The surface covered by the binder lay mostly along a helical stretch of an ATPase from Paracoccus aurantiacus, and took in the neighboring loops and the start of the chain.

Target sequence: MDFTVFCIFDHPPAKVYAAVAEPDQLQQHFTTAGAKGVMQSGATVTWEFADFPGPFDVQVIEAVPGEKLVFDWGHPSGDGRNRVTFTFEEIAPGRTRVEVSETGWQPTADGLKFAYGNVMGWSYMLATMRTWLDHGISRREGMFR

The starting binder had 72 residues and met this surface with two helices: GDGFLSQEEFLEAILRFILKKITIFLYIKFQDLPDDAGNDEVYDEKMDKLFDSFEEMKKKPEKFVEKLEKSS

Computed backbone of the complex, before any changes:
Amino acid sequence: MDFTVFCIFDHPPAKVYAAVAEPDQLQQHFTTAGAKGVMQSGATVTWEFADFPGPFDVQVIEAVPGEKLVFDWGHPSGDGRNRVTFTFEEIAPGRTRVEVSETGWQPTADGLKFAYGNVMGWSYMLATMRTWLDHGISRREGMFR
Amino acid sequence: GDGFLSQEEFLEAILRFILKKITIFLYIKFQDLPDDAGNDEVYDEKMDKLFDSFEEMKKKPEKFVEKLEKSS
């Protein structure tokens, strides 16, 4: 069982990709307790979230700059390791559609409950990433006020 | 493929439909948030309502799926 979320960014794919792959940027809009390591094929990077116990090891399967990120992780909602795919498609000059897909959810009531957490998590990440790219503002901490 | 589904295939189709509805709901709600720092009170109010709506929206589908699992 899987899901896909998306957002459109008024920035070129290389810039949007860097906001995810570069730890100094990712910690501004997503990994608010820190990020270590640039996402590269075969690397293991570390993510920490202020609102979740961590750290989380992220195994990067494939990193194609400006186009695609594929990784496996043990997600914050707790059950197992899932595969996440980011795609970055230039839909017009300086405009990028990002899709985030996550698979590995059990097709059960419990799997649904865990998947809800990450549908929310990725949807929120895409919104805070757009605010970061557009304005240089960190909004991640507002999710649980 | 064919017009006949197993109980497991039917349950998975329902779960995919529920997740798709949630993704559309969250997309719309996050698009409605102000994206500048000068509007923190409006942002906070809308985020609180979004979170409350999300928590409420989960309840009926979760109960429905639990019932389907028990009847299979």
């Amino acid at each position: 069982m899987d899901f896909t979320v998306f957002c459109i960014f008024d920035h070129p794919p290389a810039k949007v990709y860097a906001a995810v792959a570069e730890p100094d940027q990712l910690q501004q809009h997503f990994t608010t307790a820190g990020a270590k390591g640039v996402m590269q094929s075969g690397a293991t990077v570390t993510w920490e979230f202020a609102d979740f116990p961590g750290p989380f090891d992220v195994q990067v399967i494939e990193a194609v700059p400006g186009e695609k990120l594929v990784f496996d992780w043990g997600h914050p909602s707790g059950d197992g390791r899932n595969r996440v795919t980011f795609t970055f498609e230039e839909i017009a000059p300086g405009r990028t559609r990002v899709e985030v897909s996550e698979t590995g959810w059990q097709p059960t009531a419990d799997g649904l409950k865990f998947a809800y957490g990450n549908v929310m998590g990725w949807s929120y990440m895409l919104a805070t990433m757009r605010t970061w790219l557009d304005h240089g503002i960190s909004r991640r901490e507002g999710m649980f006020r | 493929g064919d017009g006949f589904l197993s109980q497991e295939e039917f349950l998975e189709a329902i779960l995919r439909f529920i997740l798709k509805k949630i993704t559309i709901f969250l997309y719309i709600k996050f698009q409605d948030l102000p994206d500048d720092a000068g509007n923190d009170e409006v942002y906070d109010e809308k985020m609180d309502k979004l979170f409350d709506s999300f928590e409420e929206m989960k309840k009926k589908p979760e109960k429905f799926v639990e019932k389907l699992e028990k009847s299979s």

Nothing was measured in a lab; every structure and outcome here was a computed prediction. Each round modified the best design so far, called the parent sequence.

Round 1 changed M to F at position 47, D to L at 48 and E to R at 62. M47 had rested on target Y124, D48 had grazed target R145, and E62 had lain against target K113 and Y116. In simulations, the variant was predicted to bind far less favorably than the parent sequence. No reliable pose emerged, so the cause stayed unclear.

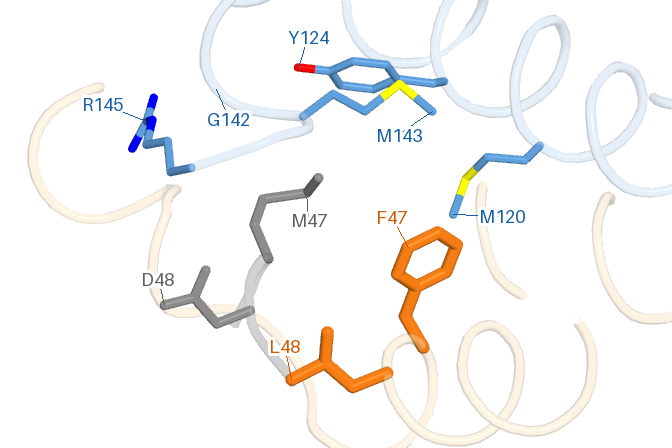
M47F and D48L overlaid on the earlier pose near target Y124 and R145, with old side chains gray, new ones orange and target residues blue. Here and below, any dashes link polar atoms that lie close in one sampled model; a bond that most other predictions lack is treated as absent in the text.

Round 2 changed K to L at position 58, where the second helix leaned on target Y116. The predicted result for binding was a large loss. The variant could not be placed with confidence, leaving no contacts to explain why.

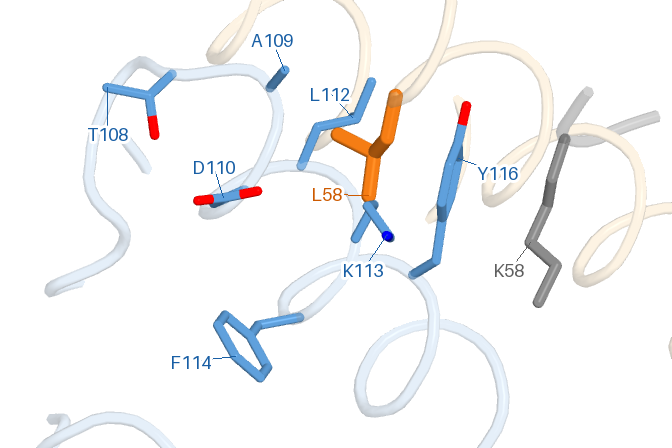
K58L overlaid on the earlier pose near target K113 and Y116.

Round 3 changed F to A at position 54, whose ring had sat against target Y116 and M120. This substitution was expected to compromise binding severely. No dependable complex was found, but alanine plausibly left a hollow in that nonpolar patch.

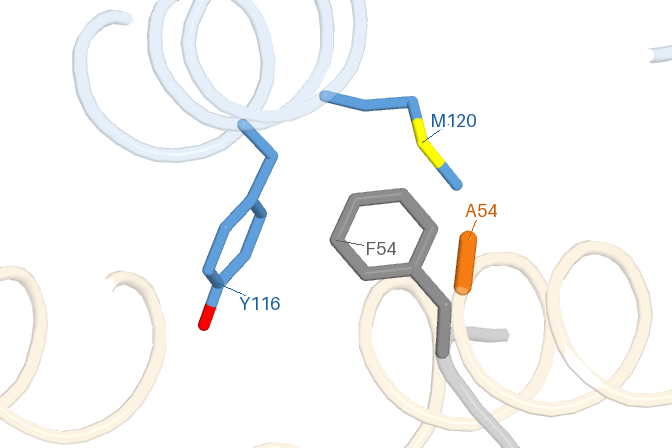
F54A overlaid on the earlier pose near target Y116 and M120.

Round 4 changed D to E at position 36, D to S at 40 and E to K at 69. D36 had brushed target R139, and D40 had formed a salt bridge with it. E69 had touched target T108 and A109, hydrogen bonding to the A109 backbone. When these substitutions were modeled, the complex was greatly destabilized. The pose was uncertain, though losing those polar links was a possible cause.

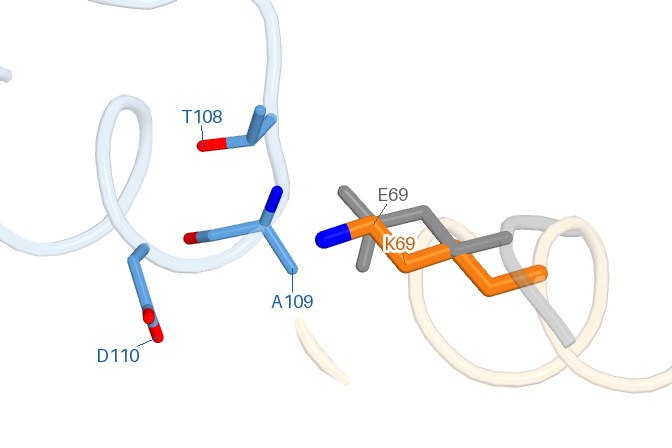
E69K overlaid on the earlier pose near target T108, A109 and D110.

Round 5 changed T to V at position 23, F to Y at 30 and F to I at 54. T23 had contacted target V5 and V119, F30 had covered target M120, S123, Y124 and A127, and F54 had met target Y116 and M120. Predicted affinity was much lower, with no trustworthy pose. Altering both phenylalanines may have spoiled the nonpolar fit.

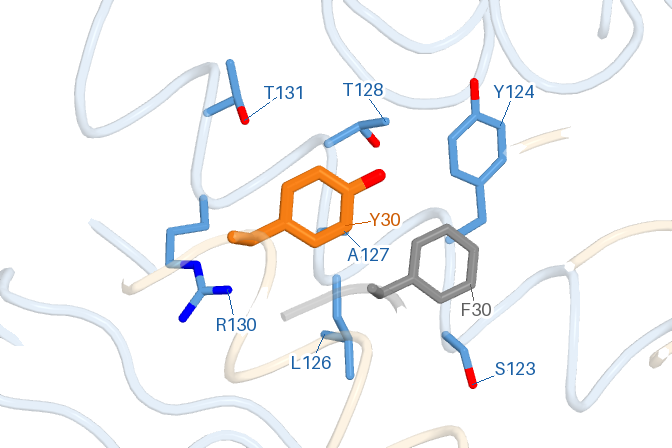
F30Y overlaid on the earlier pose near target S123, Y124 and A127.

Round 6 changed D to L at position 35, which had hydrogen bonded to target H135 from the end of the first helix. Relative to the parent sequence, this weakened the predicted association. Leucine found no lasting contact, and its inability to accept that hydrogen bond likely mattered.

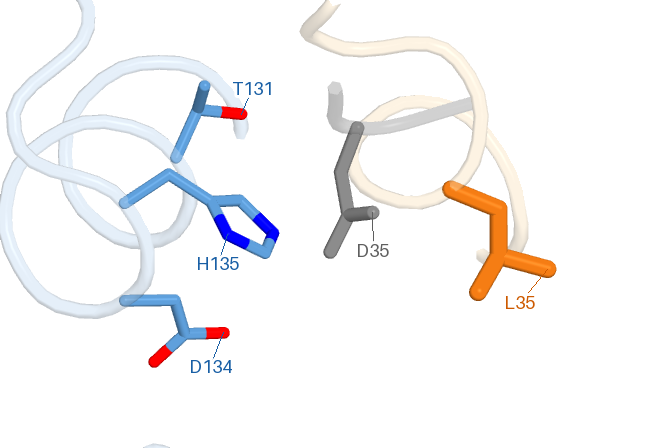
D35L near target T131, D134 and H135.

Round 7 changed L to A at position 15, D to E at 35 and E to Y at 62. L15 had nestled among target M1, P107, T108 and L112, D35 had bonded to target H135, and E62 had touched target K113 and Y116. In simulations, the variant was predicted to bind less favorably. A15 touched only target W105, E35 had no steady partner, and Y62 met target A109 and K113. The contacts surrendered at 15 and 35 were plausible causes. The starting design remained the parent sequence.

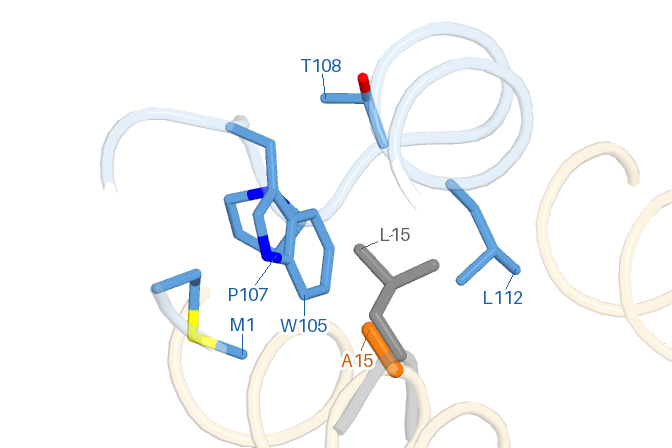
L15A near target M1, W105, P107 and L112.

Round 8 changed L to R at position 15, P to A at 34 and P to D at 61. L15 had occupied the site around target P107 and L112, P34 had lacked a steady partner, and P61 had skimmed target Y116. The computed result for binding was a gain, and all three substitutions were carried forward.

R15 lay along target M1, T108 and L112 and hydrogen bonded to the target P107 backbone. A34 touched target R130, while D61 hydrogen bonded to target Y116. Arginine's long stem and polar tip seemed suited to an exposed loop, and removing prolines may have steadied the helices, but the contributions could not be separated.

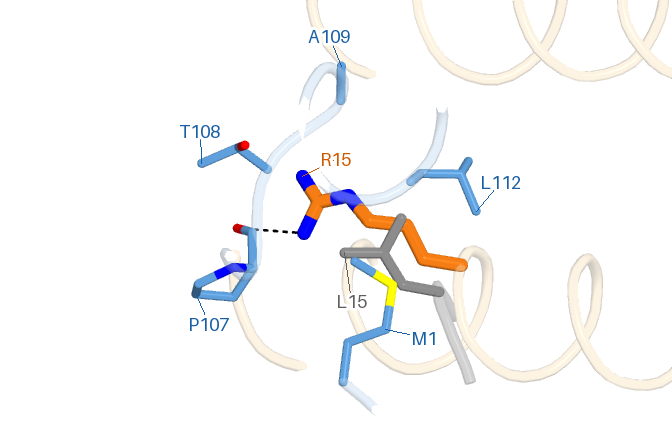
L15R near target M1, P107, T108 and L112.

Round 9 tried K to L at position 58 on this new parent sequence, where K58 touched target Y116 and bonded to it through the binder backbone. Binding was expected to be about unchanged, and the substitution was not kept. L58 preserved both interactions and reached target K113. The contrast with round 2 suggested that the effect depended on the surrounding sequence.

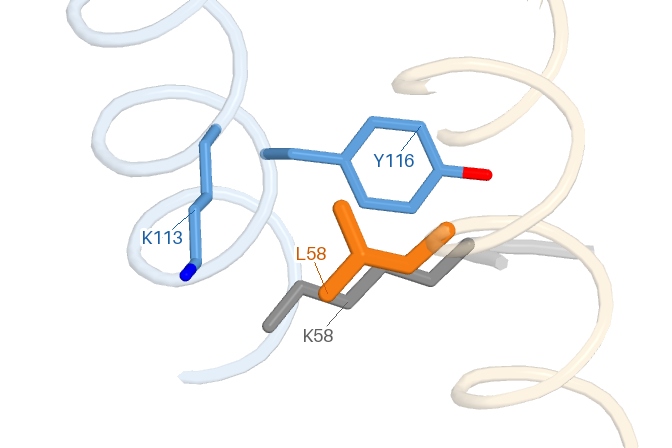
K58L beside target K113 and Y116.

Round 10 changed E to Y at position 62, which now touched only target K113. When this was modeled, the complex was stabilized, and the variant became the parent sequence. Y62 spread over target A109, D110 and K113 and hydrogen bonded to D110. It likely helped by replacing a negative charge near that aspartate with a broad ring and a hydrogen bond donor. Its companions in round 7 may have masked this benefit.

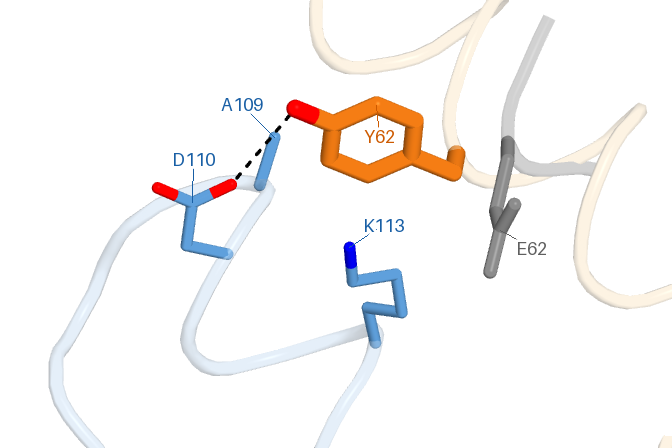
E62Y beside target A109, D110 and K113.

Round 11 changed L to E at position 19, I to L at 22 and F to N at 51. L19 had sat against target M1, L112 and A115, I22 against target Y116 and V119, and F51 against target M143. Predicted affinity was far lower. L22 kept the same partners, but E19 only grazed target D2 and N51 hardly reached target M120. Placing polar groups at these greasy sites was the likely problem.

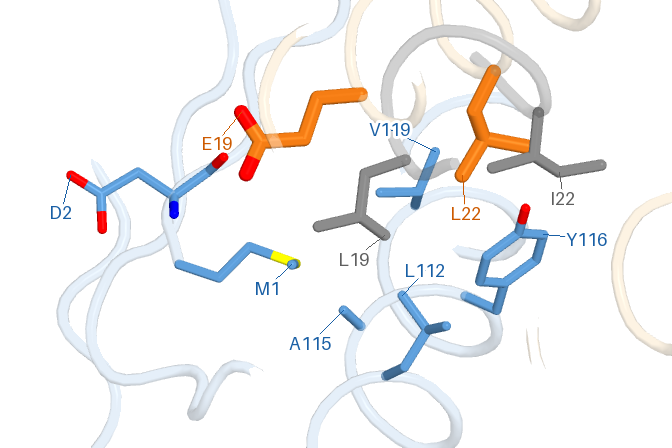
L19E and I22L near target M1, D2, L112, Y116 and V119.

Round 12 changed R to K at position 15, Y to L at 27 and Q to N at 31. R15 had bonded to the target P107 backbone, Y27 had rested on target F6, and Q31 had hydrogen bonded to target R130. The substitutions weakened the predicted association. L27 still met F6, but K15 lost the backbone bond and its contact with target M1, while N31 scarcely reached R130. The shorter polar side chains probably fell short of their partners.

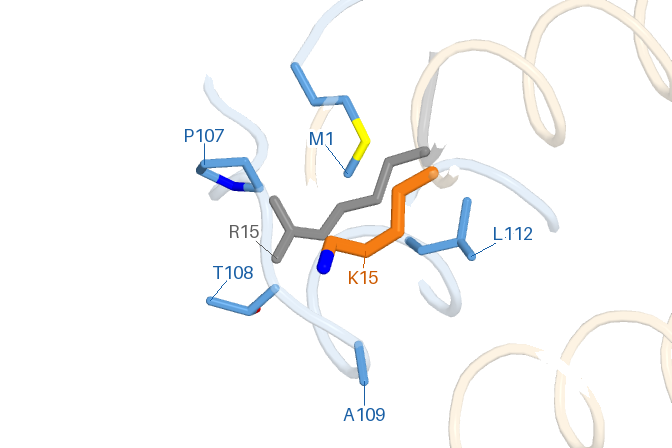
R15K near target M1, P107, T108 and L112.

Round 13 changed I to S at position 18, D to P at 40 and E to H at 69. I18 had contacted target L112 and Y116, D40 had paired with target R139, and E69 had bonded to the target A109 backbone. In simulations, the variant was predicted to bind much less favorably. S18 only brushed Y116, P40 touched R139 without a salt bridge, and H69 had no stable contact. Any of these losses could have contributed.

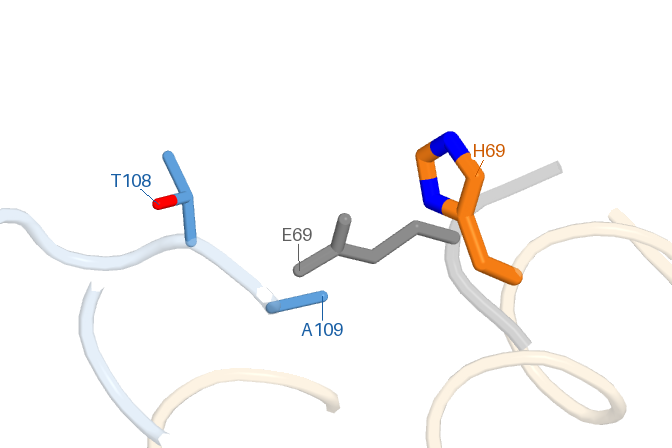
H69 replacing glutamate in the E69H substitution, near target T108 and A109.

Round 14 changed F to M at position 54, which had spanned target Y116 and M120. The predicted result for binding was a loss. M54 kept only M120, and binder Y62 lost its bond to target D110. Together with round 3, this suggested that the site needed the ring's breadth as well as its nonpolar character.

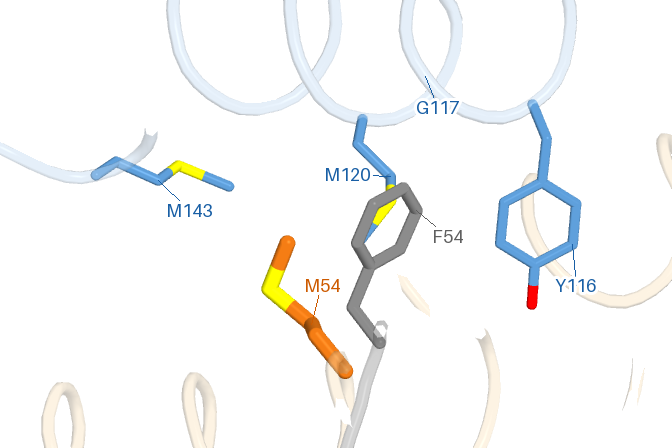
F54M near target Y116 and M120.

Round 15 changed I to M at position 22, F to I at 30 and Q to I at 31. I22 had touched target Y116 and V119, F30 had stretched from target M120 to A127, and Q31 had bonded to target R130. These substitutions were expected to compromise binding. M22 lost V119, I30 lost M120, and I31 could not form the hydrogen bond. Nonpolar replacements apparently could not make up for the original shapes and polar link.

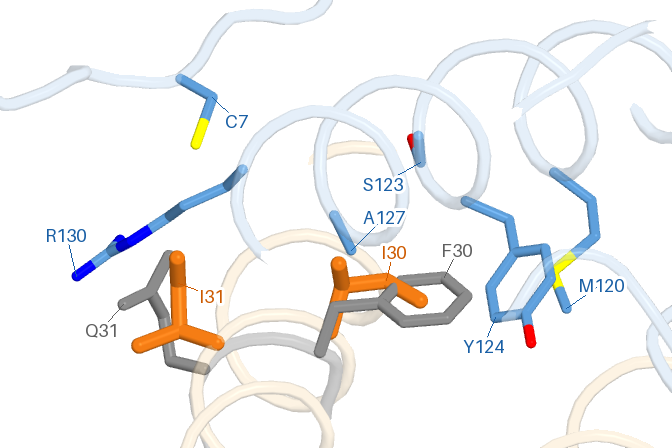
F30I and Q31I near target M120, Y124, A127 and R130.

Round 16 changed R to Q at position 16, K to L at 58 and Y to K at 62. R16 had grazed target D2, K58 had leaned on target Y116, and Y62 had bonded to target D110. When modeled, the complex was essentially unaffected, so the parent sequence stood. Q16 bonded to the D2 backbone, L58 added target K113, and K62 formed a salt bridge with D110. Lysine may thus have stood in for tyrosine as that aspartate's partner.

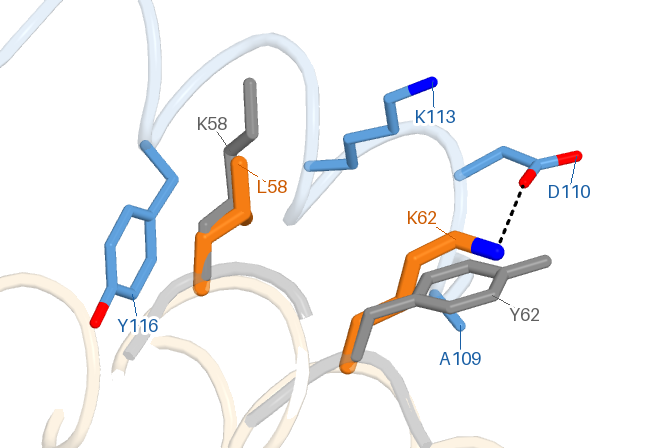
Y62K and K58L near target D110, K113 and Y116.

Round 17 changed only K to L at position 58, still resting on target Y116. Predicted affinity was similar, and the substitution was not retained. L58 again added target K113 and a bond from its own backbone to Y116, but the extra contact apparently brought little net benefit.

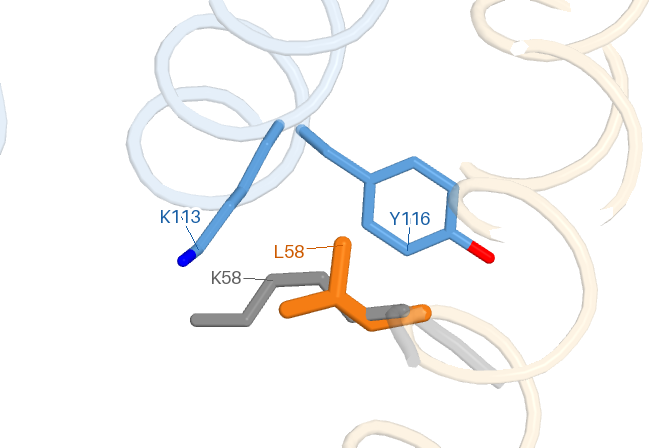
K58L next to target K113 and Y116.

Round 18 changed G to L at position 38, M to R at 57 and K to L at 58. G38, in the connecting loop, had skimmed target R139, M57 had grazed target Y116, and K58 had lain against Y116. Relative to the parent sequence, this strengthened the predicted association, and all three were kept.

L38 reached target H135, the R57 backbone hydrogen bonded to Y116, and L58 met target K113 and Y116. Because L58 alone had been neutral, the gain probably came from the new loop contact, from R57, or from the combination.

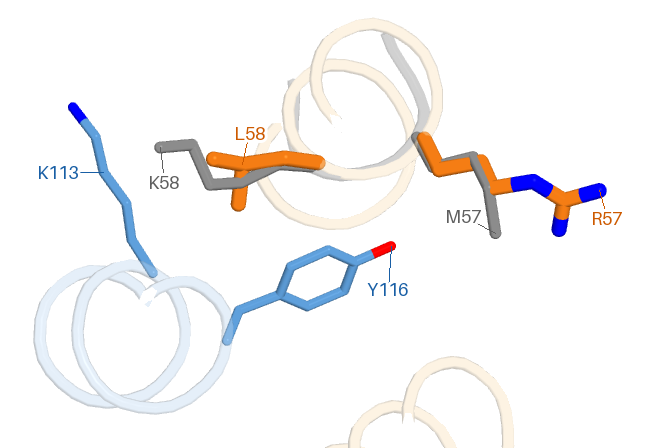
K58L and M57R beside target K113 and Y116.

Round 19 changed I to V at position 18, L to E at 19 and E to K at 69. I18 had touched target L112 and Y116, L19 had covered those residues plus target M1 and A115, and E69 had bonded to the target A109 backbone. In simulations, the variant was predicted to bind far less favorably. V18 lost L112, E19 touched only target F3, and K69 had no lasting partner. As in round 11, a charge at 19 seemed ill suited to the nonpolar patch, though it was never tested alone.

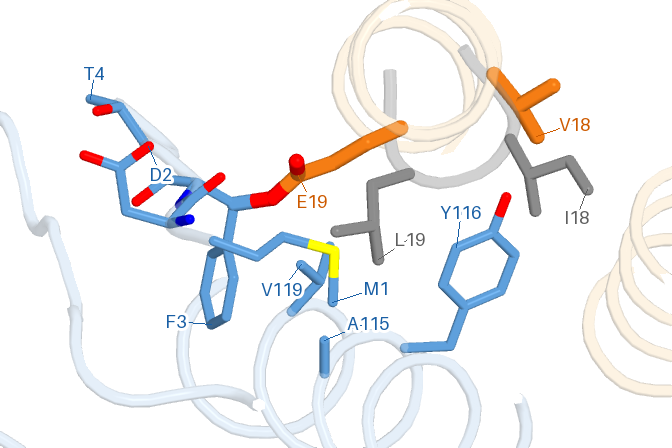
L19E and I18V near target M1, F3, A115 and Y116.

The best design overall came from round 18. It combined the substitutions from rounds 8, 10 and 18, had a confidently modeled interface, and was predicted to bind far better than the start.

Final sequence: GDGFLSQEEFLEAIRRFILKKITIFLYIKFQDLADDALNDEVYDEKMDKLFDSFEERLKKDYKFVEKLEKSS

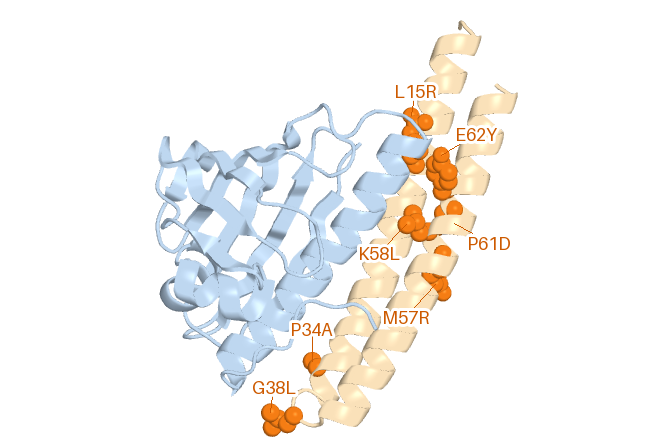
The final complex, with the target pale blue, the binder pale orange and side chains differing from the start as orange spheres.

The predictions favored a nonpolar center over target L112, Y116, V119, M120 and Y124. Binder I18, L19, I22 and L26 supplied aliphatic bulk, while F30, F51 and F54 supplied broad rings. The evidence was most direct at 54, where both alanine and methionine fell short.

Around that center, the favored designs used polar side chains able to reach specific partners: binder R15 to the target P107 backbone, Q31 to target R130, D40 to target R139, D61 to target Y116 and E69 to the target A109 backbone. Position 62 favored a donor for target D110, with tyrosine best supported. The best design also placed binder L38 against target H135, and once the round 8 substitutions were present, position 58 accepted lysine or leucine.

The predictions argued against charged or small polar residues in the center, replacing its phenylalanines, shortening the side chains at 15 and 31, and giving up the acids at 35, 40 or 69. Apart from positions 35 and 54, these cautions rested on substitutions made in groups.